Biochemist: The target is PrcB C-terminal, from Pricia antarctica: MKKIAFVLSLFFATCTAQKTKVDSTKINVLQNNNPNLSFVAGDAYSGREEAETLIIRDRKSLQKFYSYINRTRKPGMTVPNIDFSNEVAIIRCSGVSEGETLPELYVRDIKSDSIILGVKDIDTKSSSDAITTPFALYKLPDTERVVAIKE

The starting design is a 90-residue minibinder: LIEEFARKNKYYVRALKSGGKLTEEGYREFDREAKVQERLAKKEIKRKEKELKKNGNSEELEEQIILLEQLKFRFRLIRVVVRRRLKALQ

Folding the sequences together gives this model.
């Protein structure tokens, strides 16, 4: 029984994080503030069947996301420490995917009151025999602007 | 029984990835098979949950339920992929 759990845990294999930095567009008062989009964590399993993006601004919401994932994991994934007084978290879920590639976000555009993120097309030749629901958690050092996603 | 679910799940995923494109009939058969496996896994979960309630907490039984939930979900994911491919053929 327990050995089946170990074999099936490969279903939730962790992918290596990939950091992506993109240049920001000039903005008046904010010209001296180039937000860095940083990868924090990810996994091949979010349990979410549809592609979606979650903007997370407090620890309670982040814990809720992880508690859902952790209901079918042993051991559960650790909830990352993010300083929400200075940062916003962004979770991208790919929905049902073939392979284990995590979604990759980048900064597409920066406006005075918003930051527009894009999702990179991931063209990988995967030898993985997995059908997964990948997610990736990013953070930005900006709590003031609205964060939105465009593909 | 859990090992049989895992074996069938692995077989279906490999067939979808290594076999390239199937015929429309082939995809419909995979959808029906995965639907049956999803339903059987759900029934097995309910049976084990009833056993857990009667006999009190058991770490082994709880782990079995977790594994079955994962396998049930993986069969549902197979169906999502199959239905997308069917739609693309139509």
């Amino acid at each position: 029984m327990k050995k089946i759990a170990f074999v099936l845990s490969l279903f939730f294999a962790t992918c290596t994080a990939q950091k992506t930095k993109v240049d920001s567009t000039k903005i008046n008062v904010l010209q001296n503030n180039n937000p860095n989009l940083s990868f924090v964590a990810g996994d091949a399993y979010s349990g979410r069947e549809e592609a979606e993006t979650l903007i997370i601004r407090d620890r309670k919401s982040l814990q809720k996301f992880y508690s859902y994932i952790n209901r079918t994991r042993k051991p559960g994934m650790t909830v990352p420490n993010i300083d929400f007084s200075n940062e916003v978290a962004i979770i991208r879920c790919s929905g049902v995917s073939e392979g284990e590639t995590l979604p990759e976000l980048y900064v597409r555009d920066i406006k005075s009151d918003s930051i527009i993120l894009g999702v990179k097309d991931i063209d990988t030749k995967s030898s993985s025999d997995a059908i997964t629901t990948p997610f990736a958690l990013y953070k930005l050092p900006d709590t003031e602007r609205v964060v939105a996603i465009k593909e | 029984l859990i090992e049989e679910f895992a074996r069938k799940n692995k077989y279906y995923v490999r067939a979808l990835k290594s076999g390239g494109k199937l015929t429309e009939e082939g995809y419909r058969e995979f959808d029906r098979e995965a639907k049956v496996q999803e339903r059987l896994a759900k029934k097995e979960i309910k049976r084990k949950e009833k056993e857990l309630k009667k006999n009190g907490n058991s770490e082994e039984l709880e782990e079995q339920i977790i594994l079955l939930e994962q396998l049930k979900f993986r069969f549902r994911l197979i169906r999502v992929v199959v239905r997308r491919r069917l739609k693309a053929l139509q």

Structural biologist: All structures here are computed, so every effect on binding is a prediction, not a measurement.

Biochemist: What do L77V and V81Y do together, in the binder's third helix?

Structural biologist: That mutant ranks lower than the starting design. Neither has a reliable placement on the target, so contacts cannot explain the difference.

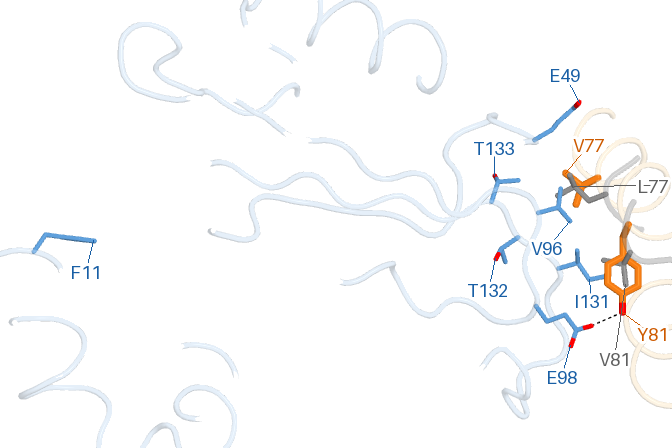
L77V and V81Y near target Val96, Glu98 and Ile131, with old side chains gray, new ones orange and target residues blue. Each close-up shows one of several predicted models, with close polar atoms joined by dashes; some don't hold up in repeat predictions, and the text doesn't count them.

Biochemist: And V13T in the first helix with F73R in the third?

Structural biologist: It ranks lower. Both replacements exchange hydrophobic side chains for polar ones, but the docking stays uncertain and their effects are inseparable.

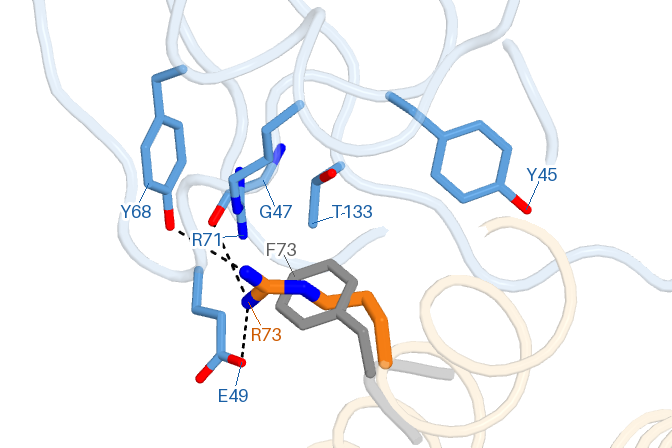
F73R near target Tyr45, Glu49 and Arg71.

Biochemist: What about Q70R, in the third helix?

Structural biologist: The ranking hardly moves. The added positive charge brings no dependable binding arrangement, so we keep the starting design.

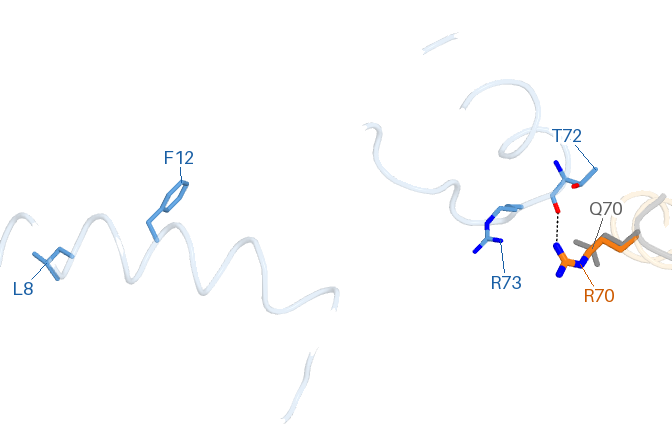
Q70R near target Thr72 and Arg73.

Biochemist: How do R74Y and V80Q fare in that helix?

Structural biologist: By the model, this mutant is less likely to bind. It swaps a charge for an aromatic ring and a hydrophobic group for an amide, with no trustworthy contacts to interpret.

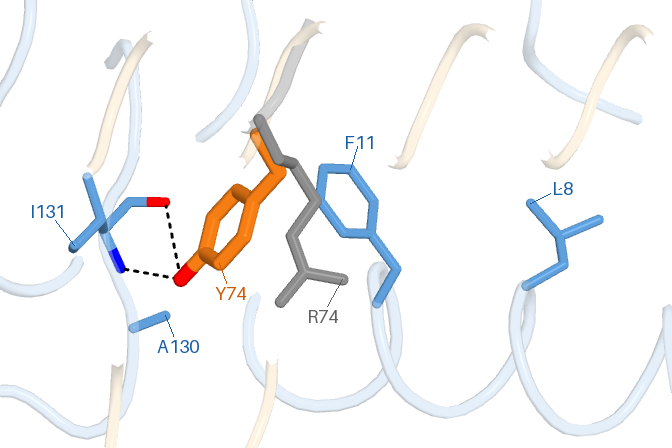
R74Y near target Ala130 and Ile131.

Biochemist: What happens with R85K, near that helix's end?

Structural biologist: It ranks lower despite keeping the positive charge. Lysine offers fewer hydrogen-bond donors than arginine, but the placement is too uncertain to call that the cause.

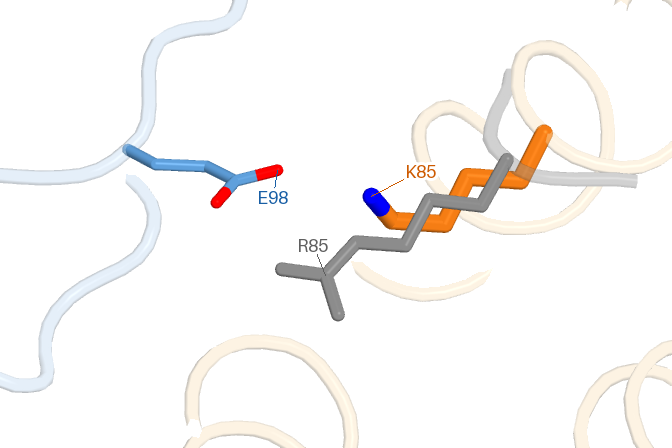
R85K near target Glu98.

Biochemist: And L67F, also in the third helix?

Structural biologist: It ranks about level with the starting design, which we keep. Leu67 has no reliable position against the target, and the larger Phe67 finds no lasting contact.

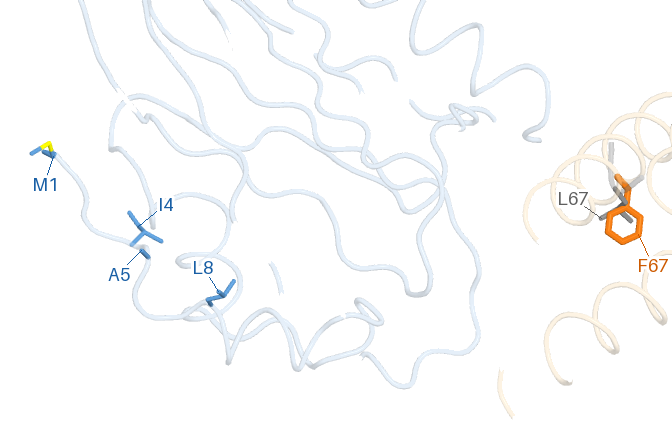
L67F near target Ile4 and Leu8.

Biochemist: How about K17E in the first helix with L71H in the third?

Structural biologist: The pair ranks lower. One reverses a charge and the other adds polarity, but the docking remains unresolved and neither can be singled out.

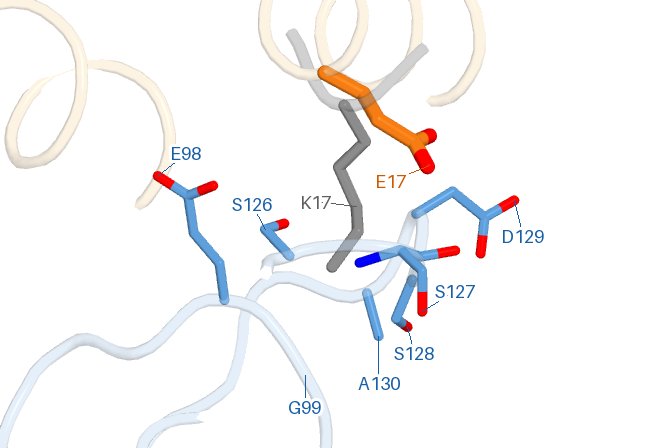
K17E near target Glu98, Ser126 and Asp129.

Biochemist: What comes of L40A in the second helix with R74Q in the third?

Structural biologist: This mutant ranks higher and becomes the best design so far. The binder now has a defined placement, with the amide of Gln74 hydrogen-bonding to the backbone of target Ile131, while Ala40 makes no consistent contact. That bond plausibly helps, though neither replacement is tested alone.

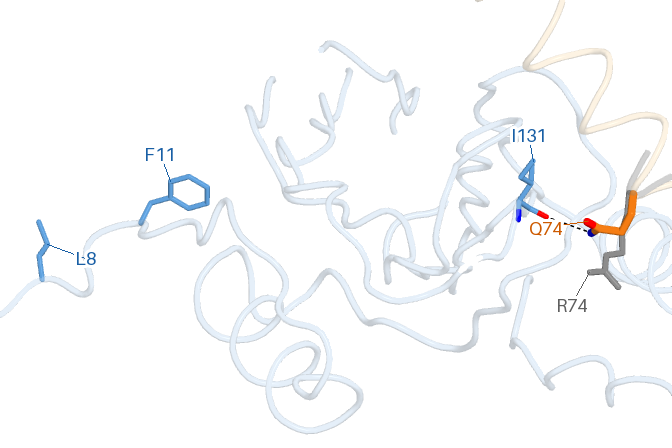
R74Q near target Phe11 and Ile131.

Biochemist: Building on that, what does E63D do in the third helix?

Structural biologist: The model makes it more likely to bind, so we carry it forward. Binder Glu63 only grazes target Lys74, whereas Asp63 forms a salt bridge with it. The charge is unchanged, so the shorter side chain probably positions the carboxylate better.

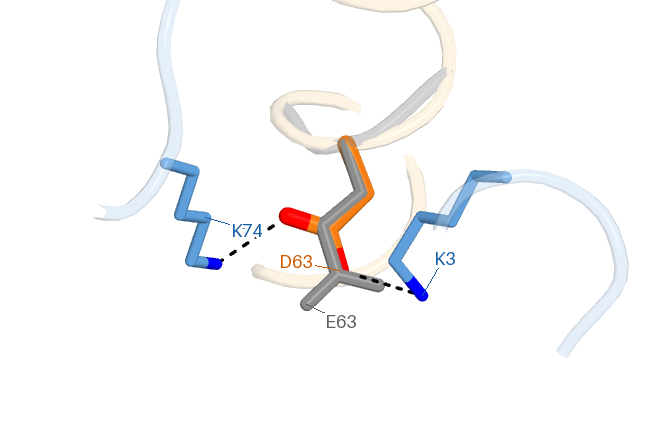
E63D near target Lys3 and Lys74, with the old binder laid onto the new pose.

Biochemist: What about F73H and L77I, a helical turn apart?

Structural biologist: They rank lower than the best design so far. Binder Phe73 rests against target Tyr45, Gly47 and Thr133, and His73 loses Thr133. Ile77 keeps the partners of Leu77, target Val96, Ile131, Thr132 and Thr133. The binder also shifts, so the lost packing is only one possible cause.

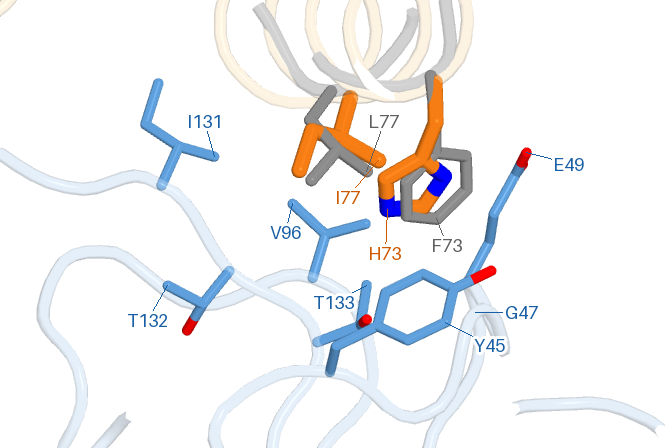
F73H and L77I near target Tyr45, Val96, Ile131 and Thr133.

Biochemist: And F73E on its own?

Structural biologist: It ranks far higher and is now the best design so far. Glu73 gives up the ring's packing with target Gly47 and Thr133, but still lies against Tyr45, hydrogen-bonds to it and forms a salt bridge with Arg71. A carboxylate seems to satisfy these polar groups as phenylalanine cannot.

The binder also repositions. Its Lys10 gains packing with target Asp129, its Val13 with Ala130, and its Lys17 leaves Asp129 and hydrogen-bonds to the Glu98 backbone. Binder Glu69 and Leu77 lose their packing with target Thr72 and Val96, respectively.

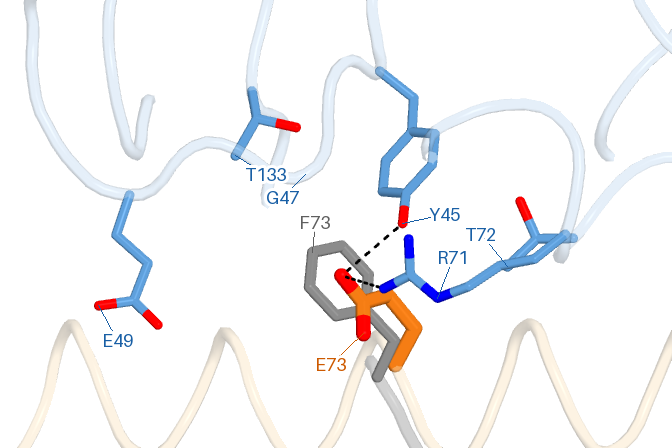
F73E near target Tyr45, Arg71 and Thr133.

Biochemist: What does I66Y do in the same helix?

Structural biologist: That mutant ranks lower. Binder Ile66 and Tyr66 both lie against target Arg73 and Lys74, so the contacts leave the drop unexplained. A compact aliphatic group may simply fit those long side chains better.

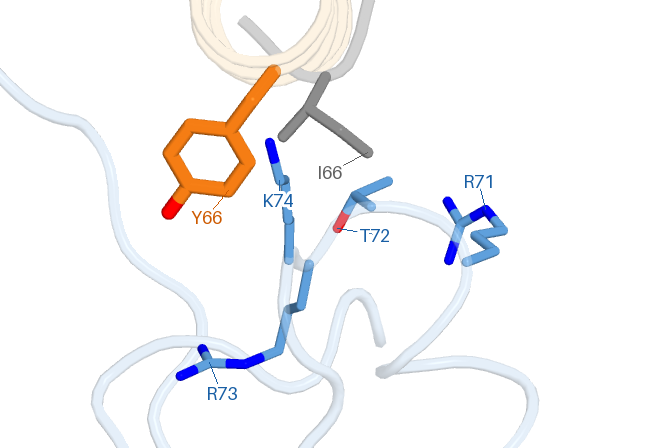
I66Y near target Arg73 and Lys74.

Biochemist: What happens with E73K?

Structural biologist: Binding becomes far less likely, by the model. The binder no longer docks convincingly, and the contacts of Glu73 with target Tyr45 and Arg71 go with that. Lysine would probably be repelled by Arg71.

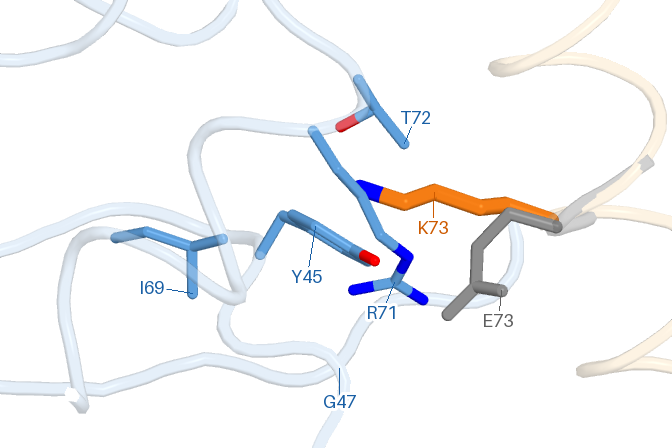
E73K near target Tyr45 and Arg71, with the mutant laid onto the earlier design's pose.

Biochemist: And E73H?

Structural biologist: It ranks far lower, again without a reliable placement. Histidine can hydrogen-bond but cannot replace the negative charge facing target Arg71. Since phenylalanine, lysine and histidine all trail glutamate here, and the earlier arginine mutant also loses ground, that charge appears to matter most.

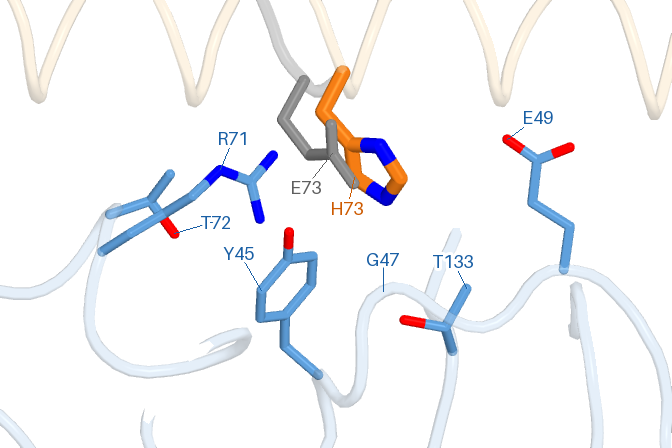
E73H near target Tyr45 and Arg71.

Biochemist: How do V36A in the second helix and E69K in the third fare?

Structural biologist: The ranking is essentially unchanged, so the best design so far stays. Neither Val36 nor Ala36 has a persistent target contact, and Lys69, like Glu69, only brushes target Arg71 and Thr72. Such a peripheral position may be why the charge reversal is tolerated.

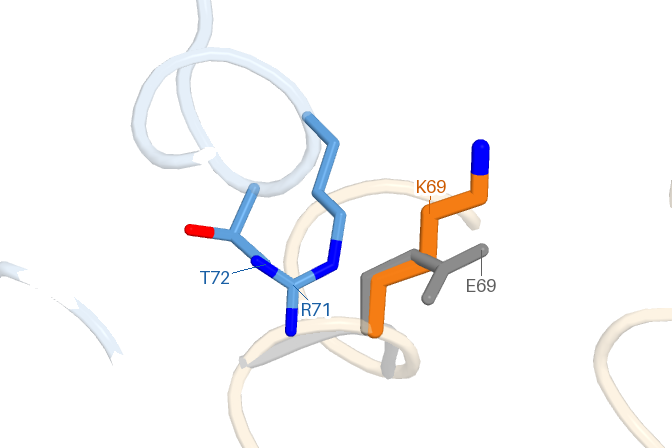
E69K near target Arg71 and Thr72.

Biochemist: What about L16Q in the first helix with E60D in the third?

Structural biologist: This mutant ranks far lower. Binder Leu16 lightly touches target Glu98 and Ile131, Gln16 only Ile131, and position 60 stays out of regular contact either way. Binder Glu69 gains a salt bridge with target Arg71, but binder Lys10 loses its packing with Asp129, and Val13 with Ala130 and Ile131. Leu16 may help seat the first helix, though E60D could contribute to the drop.

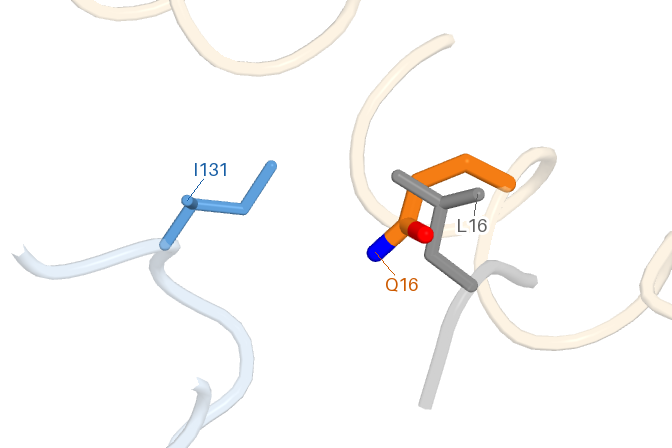
L16Q near target Ile131.

Biochemist: And R14E, in the first helix?

Structural biologist: The model rates it less likely to bind. Binder Arg14 forms a salt bridge with target Asp129, while Glu14 holds no contact. Binder Lys10 and Val13 also come off Asp129, and Val13 off Ile131, suggesting that like charges push the helix away from this loop.

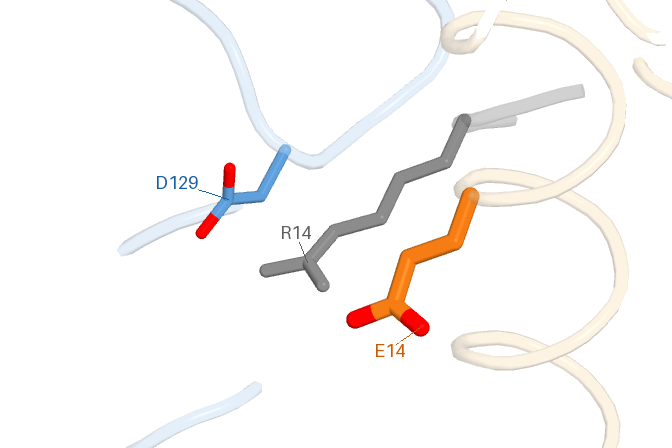
R14E near target Asp129.

Biochemist: Which design is best overall?

Structural biologist: The one carrying L40A, E63D, F73E and R74Q, which ranks far higher than the start and has a confidently predicted interface: LIEEFARKNKYYVRALKSGGKLTEEGYREFDREAKVQERAAKKEIKRKEKELKKNGNSEELEDQIILLEQLKEQFRLIRVVVRRRLKALQ

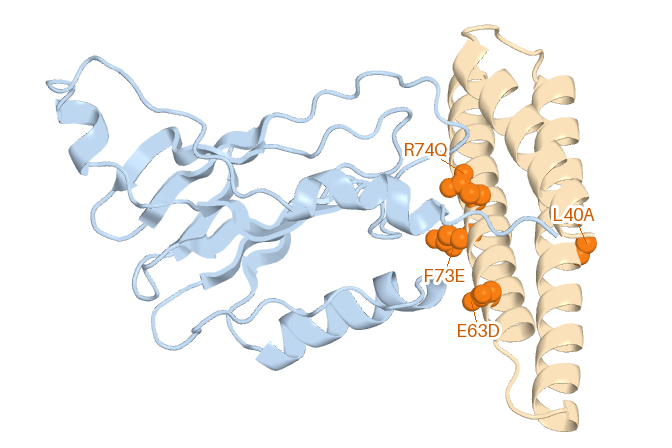
The whole final complex, with the target pale blue, the binder pale orange and side chains that differ from the start as orange spheres.

Biochemist: What does this target want from a binder?

Structural biologist: The predictions favor a third helix with matched charges. The clearest preference is binder Glu73 against target Tyr45 and Arg71. Binder Asp63 and Glu62 pair with target Lys74, while binder Arg76, Arg84 and Arg85 pair with target Glu49, Glu50 and Glu98, respectively. The amides of binder Gln70 and Gln74 reach the backbones of target Thr72 and Ile131. Aliphatic side chains supply packing, with binder Ile66 on target Arg73 and Lys74, and binder Leu77, Val80 and Val81 across target Val96, Ile131 and Thr133.

The first helix holds the target loop around Asp129 through binder Asn9, Lys10, Val13 and especially the positive Arg14, while binder Lys17 hydrogen-bonds to target Glu98, Ser126, Ser128 and Ala130. Many of these roles rest on modelled contacts alone.

The predictions disfavor phenylalanine, histidine or a positive charge at binder position 73, a negative charge at 14 and tyrosine at 66. Making Leu16 polar also looks risky, though that evidence comes from a paired replacement.